Engineer: The site centres on a cysteine, the kind of residue peroxiredoxins use to reduce peroxides. The target is a thioredoxin-dependent peroxiredoxin from Thermoprotei, and the binder is a 91-residue minibinder.

Target sequence: MPPNIGEQAPDFEAESTLGKIRLSDYKGKFVVLYFYPKSFTPGCTREIQRFSELYEEFKKLNAEVIGVSADSITTQKRFAEKYNAKFPVVADKEKKIIETYGVLNEKGTSAQRVTFIIDPEGKIIQILKNLKKAEEHADKALEIIKNKKS

Starting binder: GRLLRRLRRLVRRLVRAFRHAPRDEPADIMAELLFDQAETLQAMIREGVEGARPVLRVVQRIQNQLENSGLSDVPRIRRLIRRVQRLVRQQ

Folding the sequences together gives this model.
């Protein structure tokens, strides 16, 4: 059953571009956990570019960004390097995290474009989906966190 | 000429990447290769190479297919690659 607003974000441990990470280690920070279909595709490229452009603003707000797709770690390292993503990009090749968060597409091949905003206590406070442009996920996540801290 | 040789090399790399799908990570390799080739085609278009624009359109269709569906429809992706091959021969 996919997690809802108000629930604790399901924990996970995963290989990422910054080494192995565990979601619960980020308690004390906001976390923008964004799922995307596939590295090096047009929408996903605009999305990681925008998160990378805004990353310093996220850090100023005590927020971390974590990207997730069903790509291999080799692909994720190349993707993150290409776009200067200083945040962890997770390789969920077996789709375990994607399935736990209920964001597997209908064909079972990849993640849907969905972003979970998680507060410092590990609670999901917003879920972004069905946005017109992929890069809006970054802009909207930043706006939400700004409003929470004001 | 020189343009045709560049486009032929592009197509050979794409065909090789799909030869063993899905046993290898050809979707990941294909996505990265298509990204590089789209950048090359965009540069060629800026340089005034008219034949590059229709090729870019088909490459972008393959990119969108991979984004939305991965390799779930290999026959469709192979048809699109053959269309790239035809467009290159017309140059």
């Amino acid at each position: 059953m996919p997690p809802n607003i108000g629930e604790q974000a399901p924990d996970f441990e995963a290989e990422s571009t910054l080494g192995k990470i565990r979601l619960s280690d980020y308690k004390g920070k906001f976390v923008v956990l964004y799922f995307y279909p596939k590295s090096f595709t047009p929408g996903c490229t605009r999305e990681i570019q925008r998160f990378s452009e805004l990353y310093e603003e996220f850090k100023k707000l005590n927020a971390e960004v974590i990207g997730v797709s069903a790509d291999s770690i080799t692909t994720q390292k190349r993707f993150a390097e290409k776009y200067n993503a200083k945040f962890p990009v997770v390789a969920d090749k077996e789709k375990k995290i994607i399935e736990t968060y209920g964001v597997l597409n209908e064909k079972g091949t990849s993640a849907q474009r969905v972003t979970f905003i998680i507060d410092p206590e590990g609670k999901i406070i917003q879920i972004l989906k069905n946005l017109k442009k992929a890069e809006e996920h970054a802009d909207k996540a930043l706006e939400i966190i700004k409003n929470k801290k004001s | 000429g020189r343009l045709l040789r560049r486009l032929r090399r592009l197509v050979r790399r794409l065909v090789r990447a799909f030869r063993h799908a899905p046993r290898d990570e050809p979707a990941d390799i294909m996505a990265e290769l298509l990204f590089d080739q789209a950048e090359t085609l965009q540069a060629m278009i800026r340089e005034g190479v008219e034949g590059a624009r229709p090729v870019l359109r088909v490459v972008q269709r393959i990119q969108n297919q991979l984004e939305n569906s991965g390799l779930s429809d290999v026959p469709r992706i192979r048809r699109l690659i053959r269309r790239v091959q035809r467009l290159v021969r017309q140059q």

Analyst: Every structure and outcome here is computed, and none has been confirmed by experiment.

Engineer: The first step changes binder Phe35 to Ser, in helix 2. The ring lies against target Phe40, Lys82 and Tyr83. What happens?

Analyst: Predicted affinity is far higher, and this becomes the baseline, the design that edits are made on and compared with. Ser35 still touches target Phe40, and binder Asp36 gains a salt bridge to target Lys82. The ring probably crowds this patch, while a small side chain lets the charges meet.

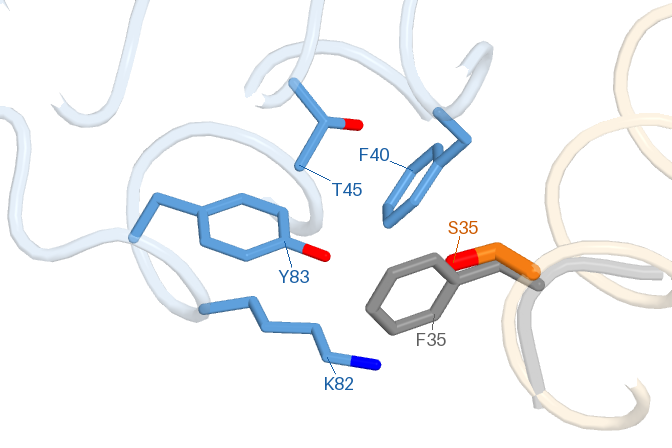
Phe35 to Ser, with the old side chain in gray, the new one in orange, and target Phe40, Thr45, Lys82 and Tyr83 in blue. The close-ups each come from a single predicted structure, whose polar contacts are dashed; the description keeps to bonds found in a majority of the models.

Engineer: Binder Asp28, also in helix 2, forms a salt bridge with target Lys38 but sits near the like charge of target Asp71. What about Asp28 to His?

Analyst: It ranks lower. Histidine hydrogen-bonds to target Asp71 but gives up the salt bridge, which suggests that attraction to the lysine outweighs the nearby repulsion.

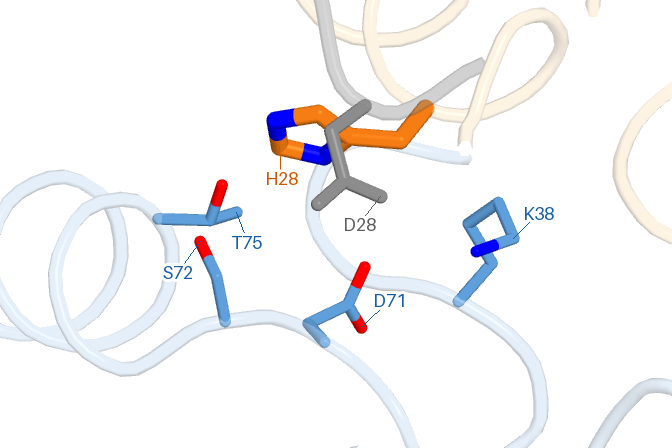
Asp28 to His, with target Lys38, Asp71, Ser72 and Thr75.

Engineer: Further along that helix, binder Glu39 pairs with target Lys82. How does Glu39 to Arg fare?

Analyst: Predicted affinity is lower. A positive charge now sits beside the lysine. Binder Asp28 picks up a hydrogen bond to target Thr75, apparently too little to offset trading attraction for repulsion.

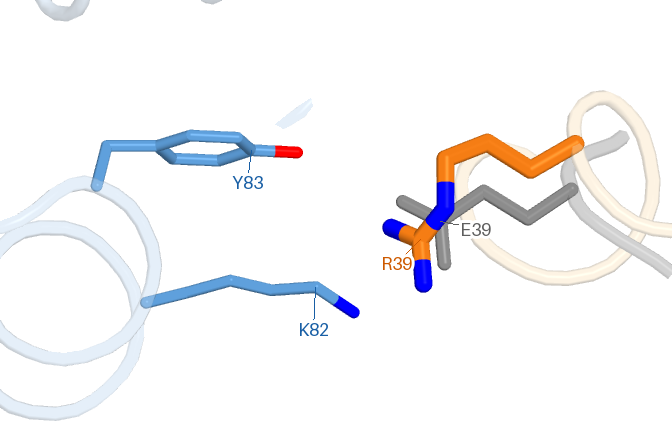
Glu39 to Arg, with target Lys82 and Tyr83.

Engineer: In helix 3, the next edit is Glu67 to Gln. What does the glutamate touch, and how does the amide compare?

Analyst: Binder Glu67 nestles against target Thr41, Pro42, Gly43 and Cys44. It hydrogen-bonds to Thr41 and the backbone of Gly43 and Cys44, and forms a salt bridge with target Arg113. With glutamine, the design ranks far lower. The hydrogen bonds to Thr41 and Gly43 survive, but the one to Cys44 and the salt bridge go, and binder Ser72 loses contact with target Lys107. Since the two side chains are nearly the same size, the charge is probably what matters.

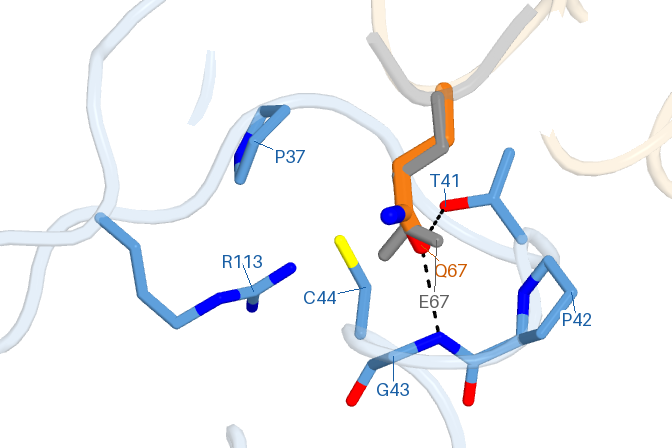
Glu67 to Gln, with target Thr41, Pro42, Gly43, Cys44 and Arg113.

Engineer: And Glu67 to Asp, which keeps the charge that pairs with target Arg113?

Analyst: Predicted affinity is far lower, and the binder has no reliable placement. Aspartate is one carbon shorter, so it may be unable to reach both the backbone and the arginine.

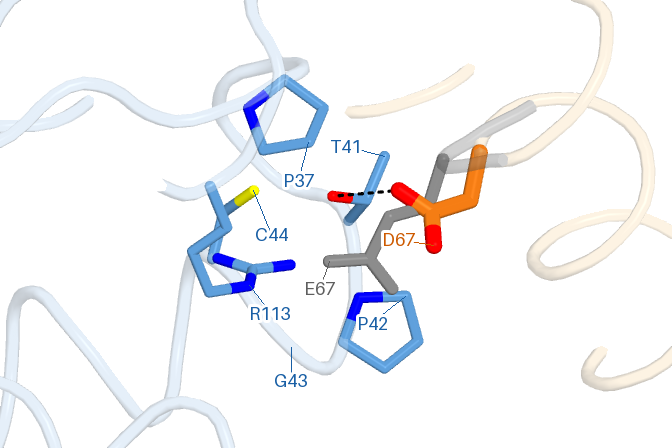
Glu67 to Asp, with target Thr41, Gly43, Cys44 and Arg113.

Engineer: What does Glu67 to Phe do in that pocket by target Cys44?

Analyst: That step ranks far lower, with a pose too uncertain for reading contacts. A phenyl ring has neither charge nor hydrogen-bonding groups, so it likely suits this polar pocket poorly.

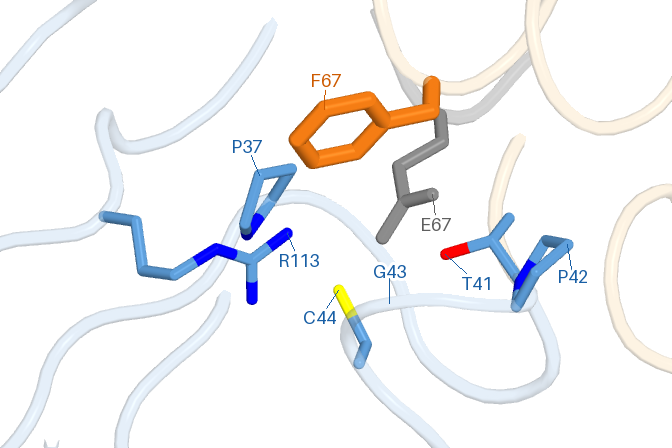
Glu67 to Phe, overlaid on the baseline pose, with target Thr41, Pro42, Cys44 and Arg113.

Engineer: Glu67 to Tyr offers a ring with a hydroxyl where the glutamate bonds to target Thr41. How does it compare?

Analyst: It too ranks far lower than the baseline, and no dependable arrangement emerges. A neutral hydroxyl on a bulky ring seems no substitute for a carboxylate.

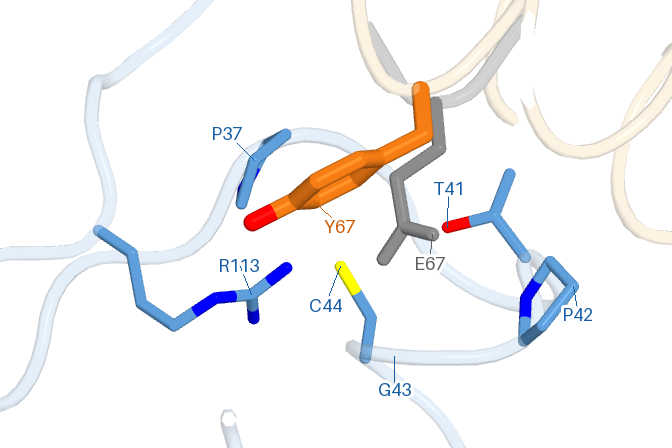
Glu67 to Tyr, overlaid on the baseline pose, with target Thr41, Gly43, Cys44 and Arg113.

Engineer: One helical turn away, binder Gln63 rests on target Pro42. What comes of Gln63 to Trp?

Analyst: Predicted affinity is lower. Tryptophan covers target Phe40, Thr41 and Pro42 and hydrogen-bonds to the Phe40 backbone. Binder Asp28, Ala31 and Ser72 gain contacts too, but binder Glu67 stops packing against target Gly43. The contacts don't clearly explain the result, though the large ring may disturb the glutamate's fit.

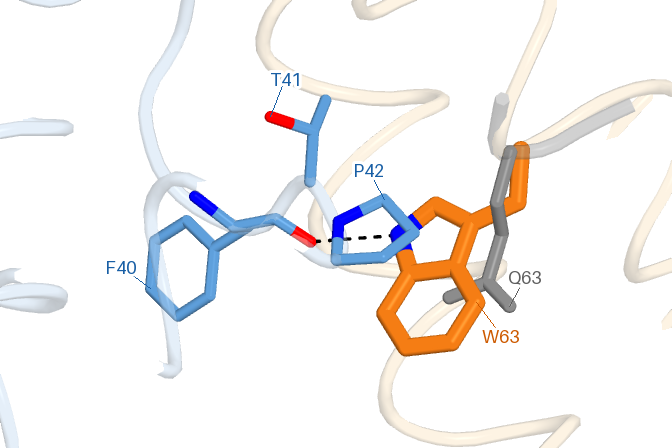
Gln63 to Trp, with target Phe40, Thr41 and Pro42.

Engineer: Back at the salt bridge to target Lys82, what about binder Glu39 to Asp?

Analyst: The ranking is essentially unchanged, so the baseline keeps Glu39. Aspartate makes the same salt bridge. Taken with the arginine result, this suggests that charge matters here more than length.

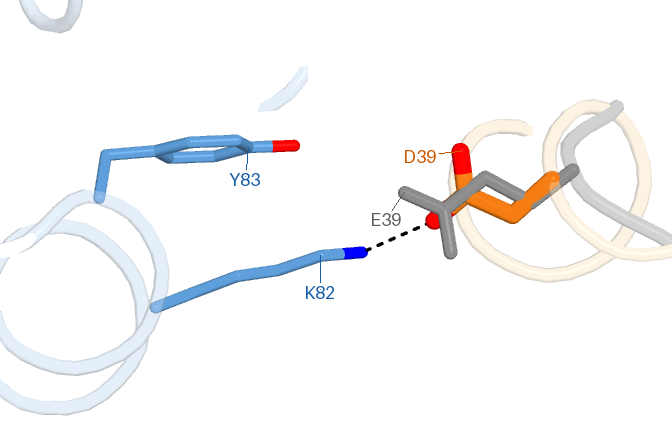
Glu39 to Asp, with target Lys82 and Tyr83.

Engineer: Binder Glu32, in helix 2, lies against target Phe40 and pairs with target Arg78. What does Glu32 to Asp give?

Analyst: A far lower predicted affinity. The binder's position becomes uncertain, so the reason is an inference: the longer side chain may be needed to pass the ring and reach the arginine.

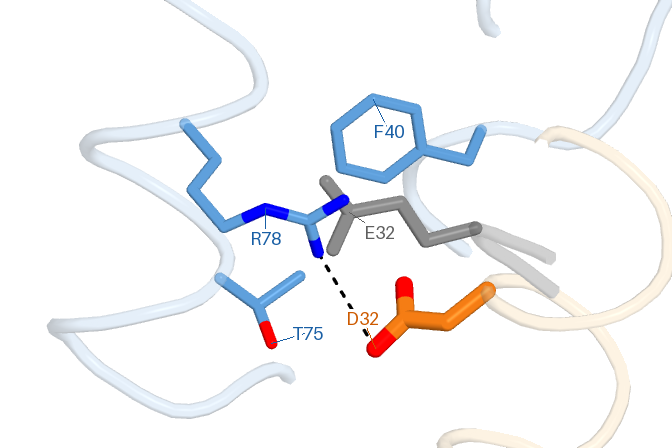
Glu32 to Asp, with target Phe40, Thr75 and Arg78.

Engineer: The next step is binder Glu67 to Asn, at the contact with target Cys44 and Arg113. How does it rank?

Analyst: Far lower, and without a trustworthy pose. Asparagine is both shorter and neutral, so it presumably combines the drawbacks of aspartate and glutamine.

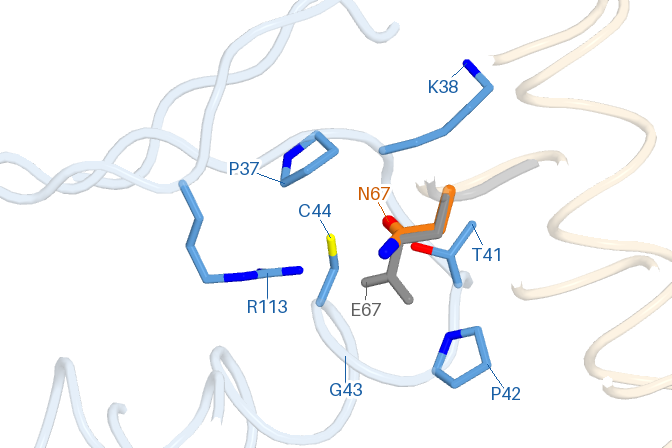
Glu67 to Asn, overlaid on the baseline pose, with target Thr41, Gly43, Cys44 and Arg113.

Engineer: And Glu67 to Ser, a small hydroxyl side chain in place of the acid that bonds to the target backbone?

Analyst: Predicted affinity is again far lower, and the complex is poorly defined. Serine is uncharged and probably too short to reach the glutamate's partners.

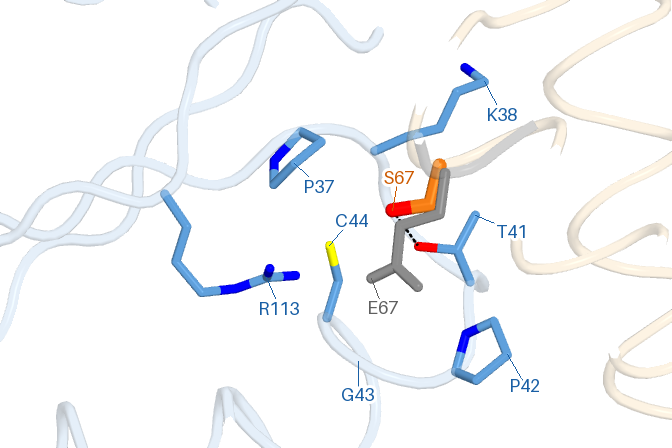
Glu67 to Ser, with target Thr41, Pro42, Gly43, Cys44 and Arg113.

Engineer: The glutamate also lies against target Pro42. What happens with Glu67 to Trp?

Analyst: The design ranks far lower, with no clear way of docking. The indole is likely too bulky, and it offers target Arg113 no opposite charge.

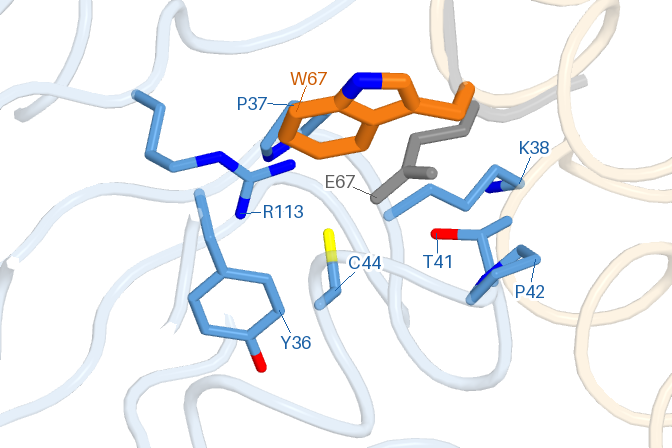
Glu67 to Trp, overlaid on the baseline pose, with target Thr41, Pro42, Cys44 and Arg113.

Engineer: Binder Ser35 touches only target Phe40. How about Ser35 to Trp?

Analyst: Predicted affinity is far lower. Tryptophan touches target Phe40, Thr41, Pro42 and Thr45 and hydrogen-bonds to target Tyr83, so added contacts alone are a poor guide. Both aromatic residues at this position trail serine, which suggests that bulk keeps helix 2 from seating well.

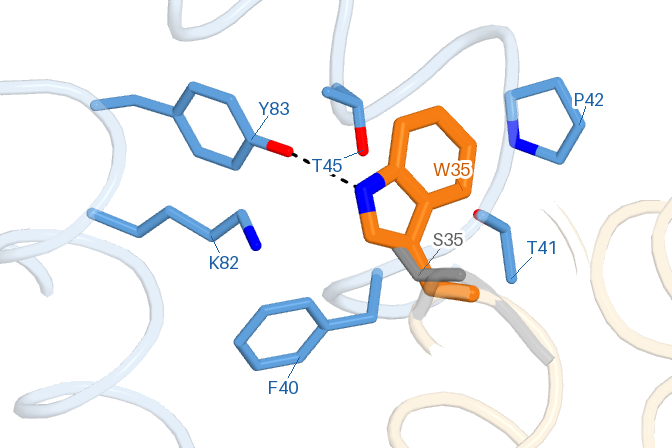
Ser35 to Trp, with target Phe40, Thr41, Pro42, Thr45, Lys82 and Tyr83.

Engineer: In a binder loop, Ser72 leans on target Lys107. What does Ser72 to Tyr do?

Analyst: It ranks about the same, and the serine stays. Tyrosine finds no lasting contact with the target, while binder Ser69 gains a backbone hydrogen bond with target Thr109. The loss and gain may cancel.

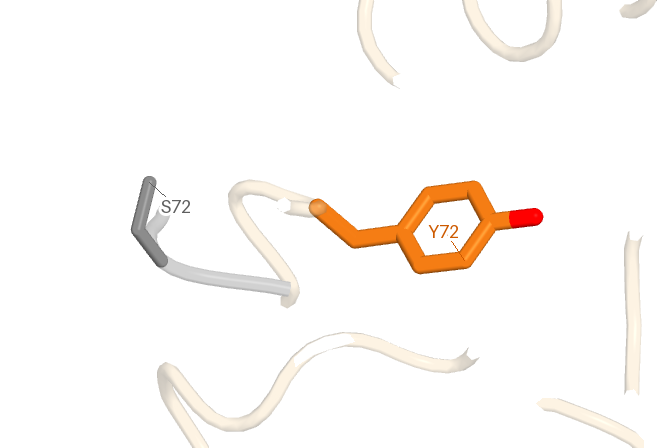
Binder Ser72 to Tyr, with the old binder overlaid on the new pose and no target residue near enough to draw.

Engineer: Binder Gln65, in helix 3, has no consistent contact with the target. What about Gln65 to Met?

Analyst: Predicted affinity is higher, so Met65 joins Ser35 in the baseline. Methionine makes no consistent contact either, so the interface doesn't explain the gain. It might stabilize the helix or its packing within the binder.

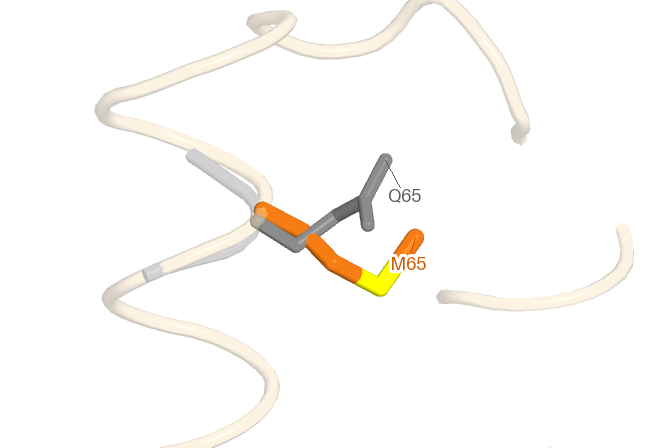
Gln65 to Met, with no target residue near enough to draw.

Engineer: On this baseline, binder Glu67 keeps its bonds to target Thr41, Gly43, Cys44 and Arg113. How does Glu67 to Asn fare here?

Analyst: It ranks far lower, as before, and the placement is unreliable. Met65 apparently cannot make up for the missing reach and charge.

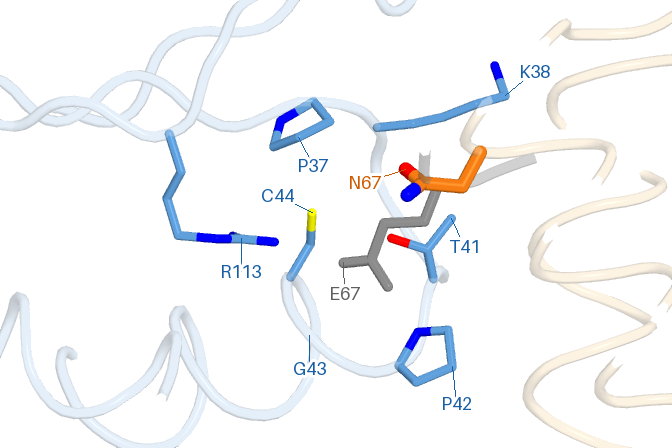
Glu67 to Asn, with target Thr41, Pro42, Gly43, Cys44 and Arg113.

Engineer: What about Glu67 to Lys, at the same contact with target Arg113?

Analyst: Predicted affinity is far lower, and no convincing pose appears. Lysine has the length, but its positive charge would likely repel the arginine, and it cannot accept hydrogen bonds from the backbone.

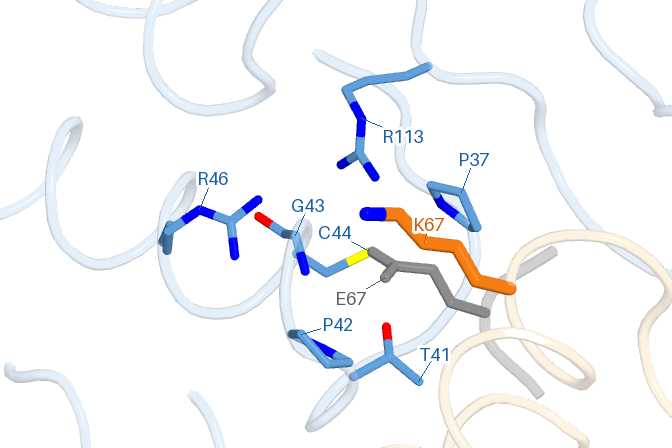
Glu67 to Lys, overlaid on the baseline pose, with target Thr41, Cys44, Arg46 and Arg113.

Engineer: Which design is best overall?

Analyst: The one carrying Phe35 to Ser and Gln65 to Met. It ranks far higher than the start, and its interface is predicted with confidence.

Final binder: GRLLRRLRRLVRRLVRAFRHAPRDEPADIMAELLSDQAETLQAMIREGVEGARPVLRVVQRIQNMLENSGLSDVPRIRRLIRRVQRLVRQQ

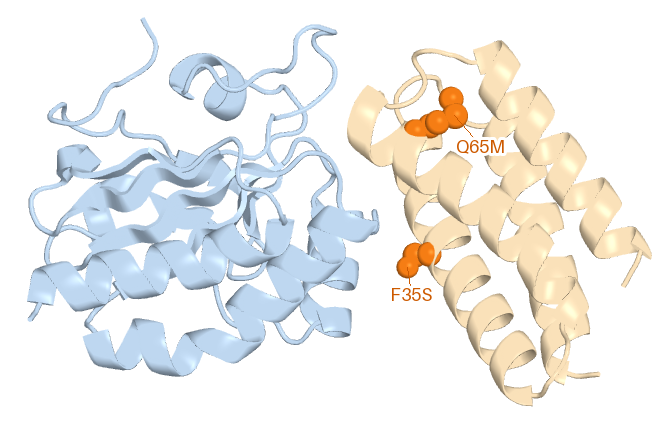
The whole final complex, with the target in pale blue, the binder in pale orange, and the side chains that differ from the start as orange spheres.

Engineer: So what does this target want from a binder?

Analyst: The predictions favor well-placed acids. Binder position 67 calls for glutamate, which reaches both the target backbone around Cys44 and target Arg113. Every replacement tried there, whether shorter, neutral, aromatic or positive, ranks far lower. Binder position 32 also favors glutamate over aspartate, facing target Arg78. Binder Asp28 pairs with target Lys38, and either acid at binder position 39 serves target Lys82, which also pairs with binder Asp36.

Elsewhere on the binder, the predictions favor a small side chain at position 35, against target Phe40, and methionine at 65, for reasons the contacts don't show. They argue against shortening Glu32 or Glu67, removing the charge at 28, placing a positive charge at 39, or putting large rings at 35 or 63, even when those rings touch more of the target.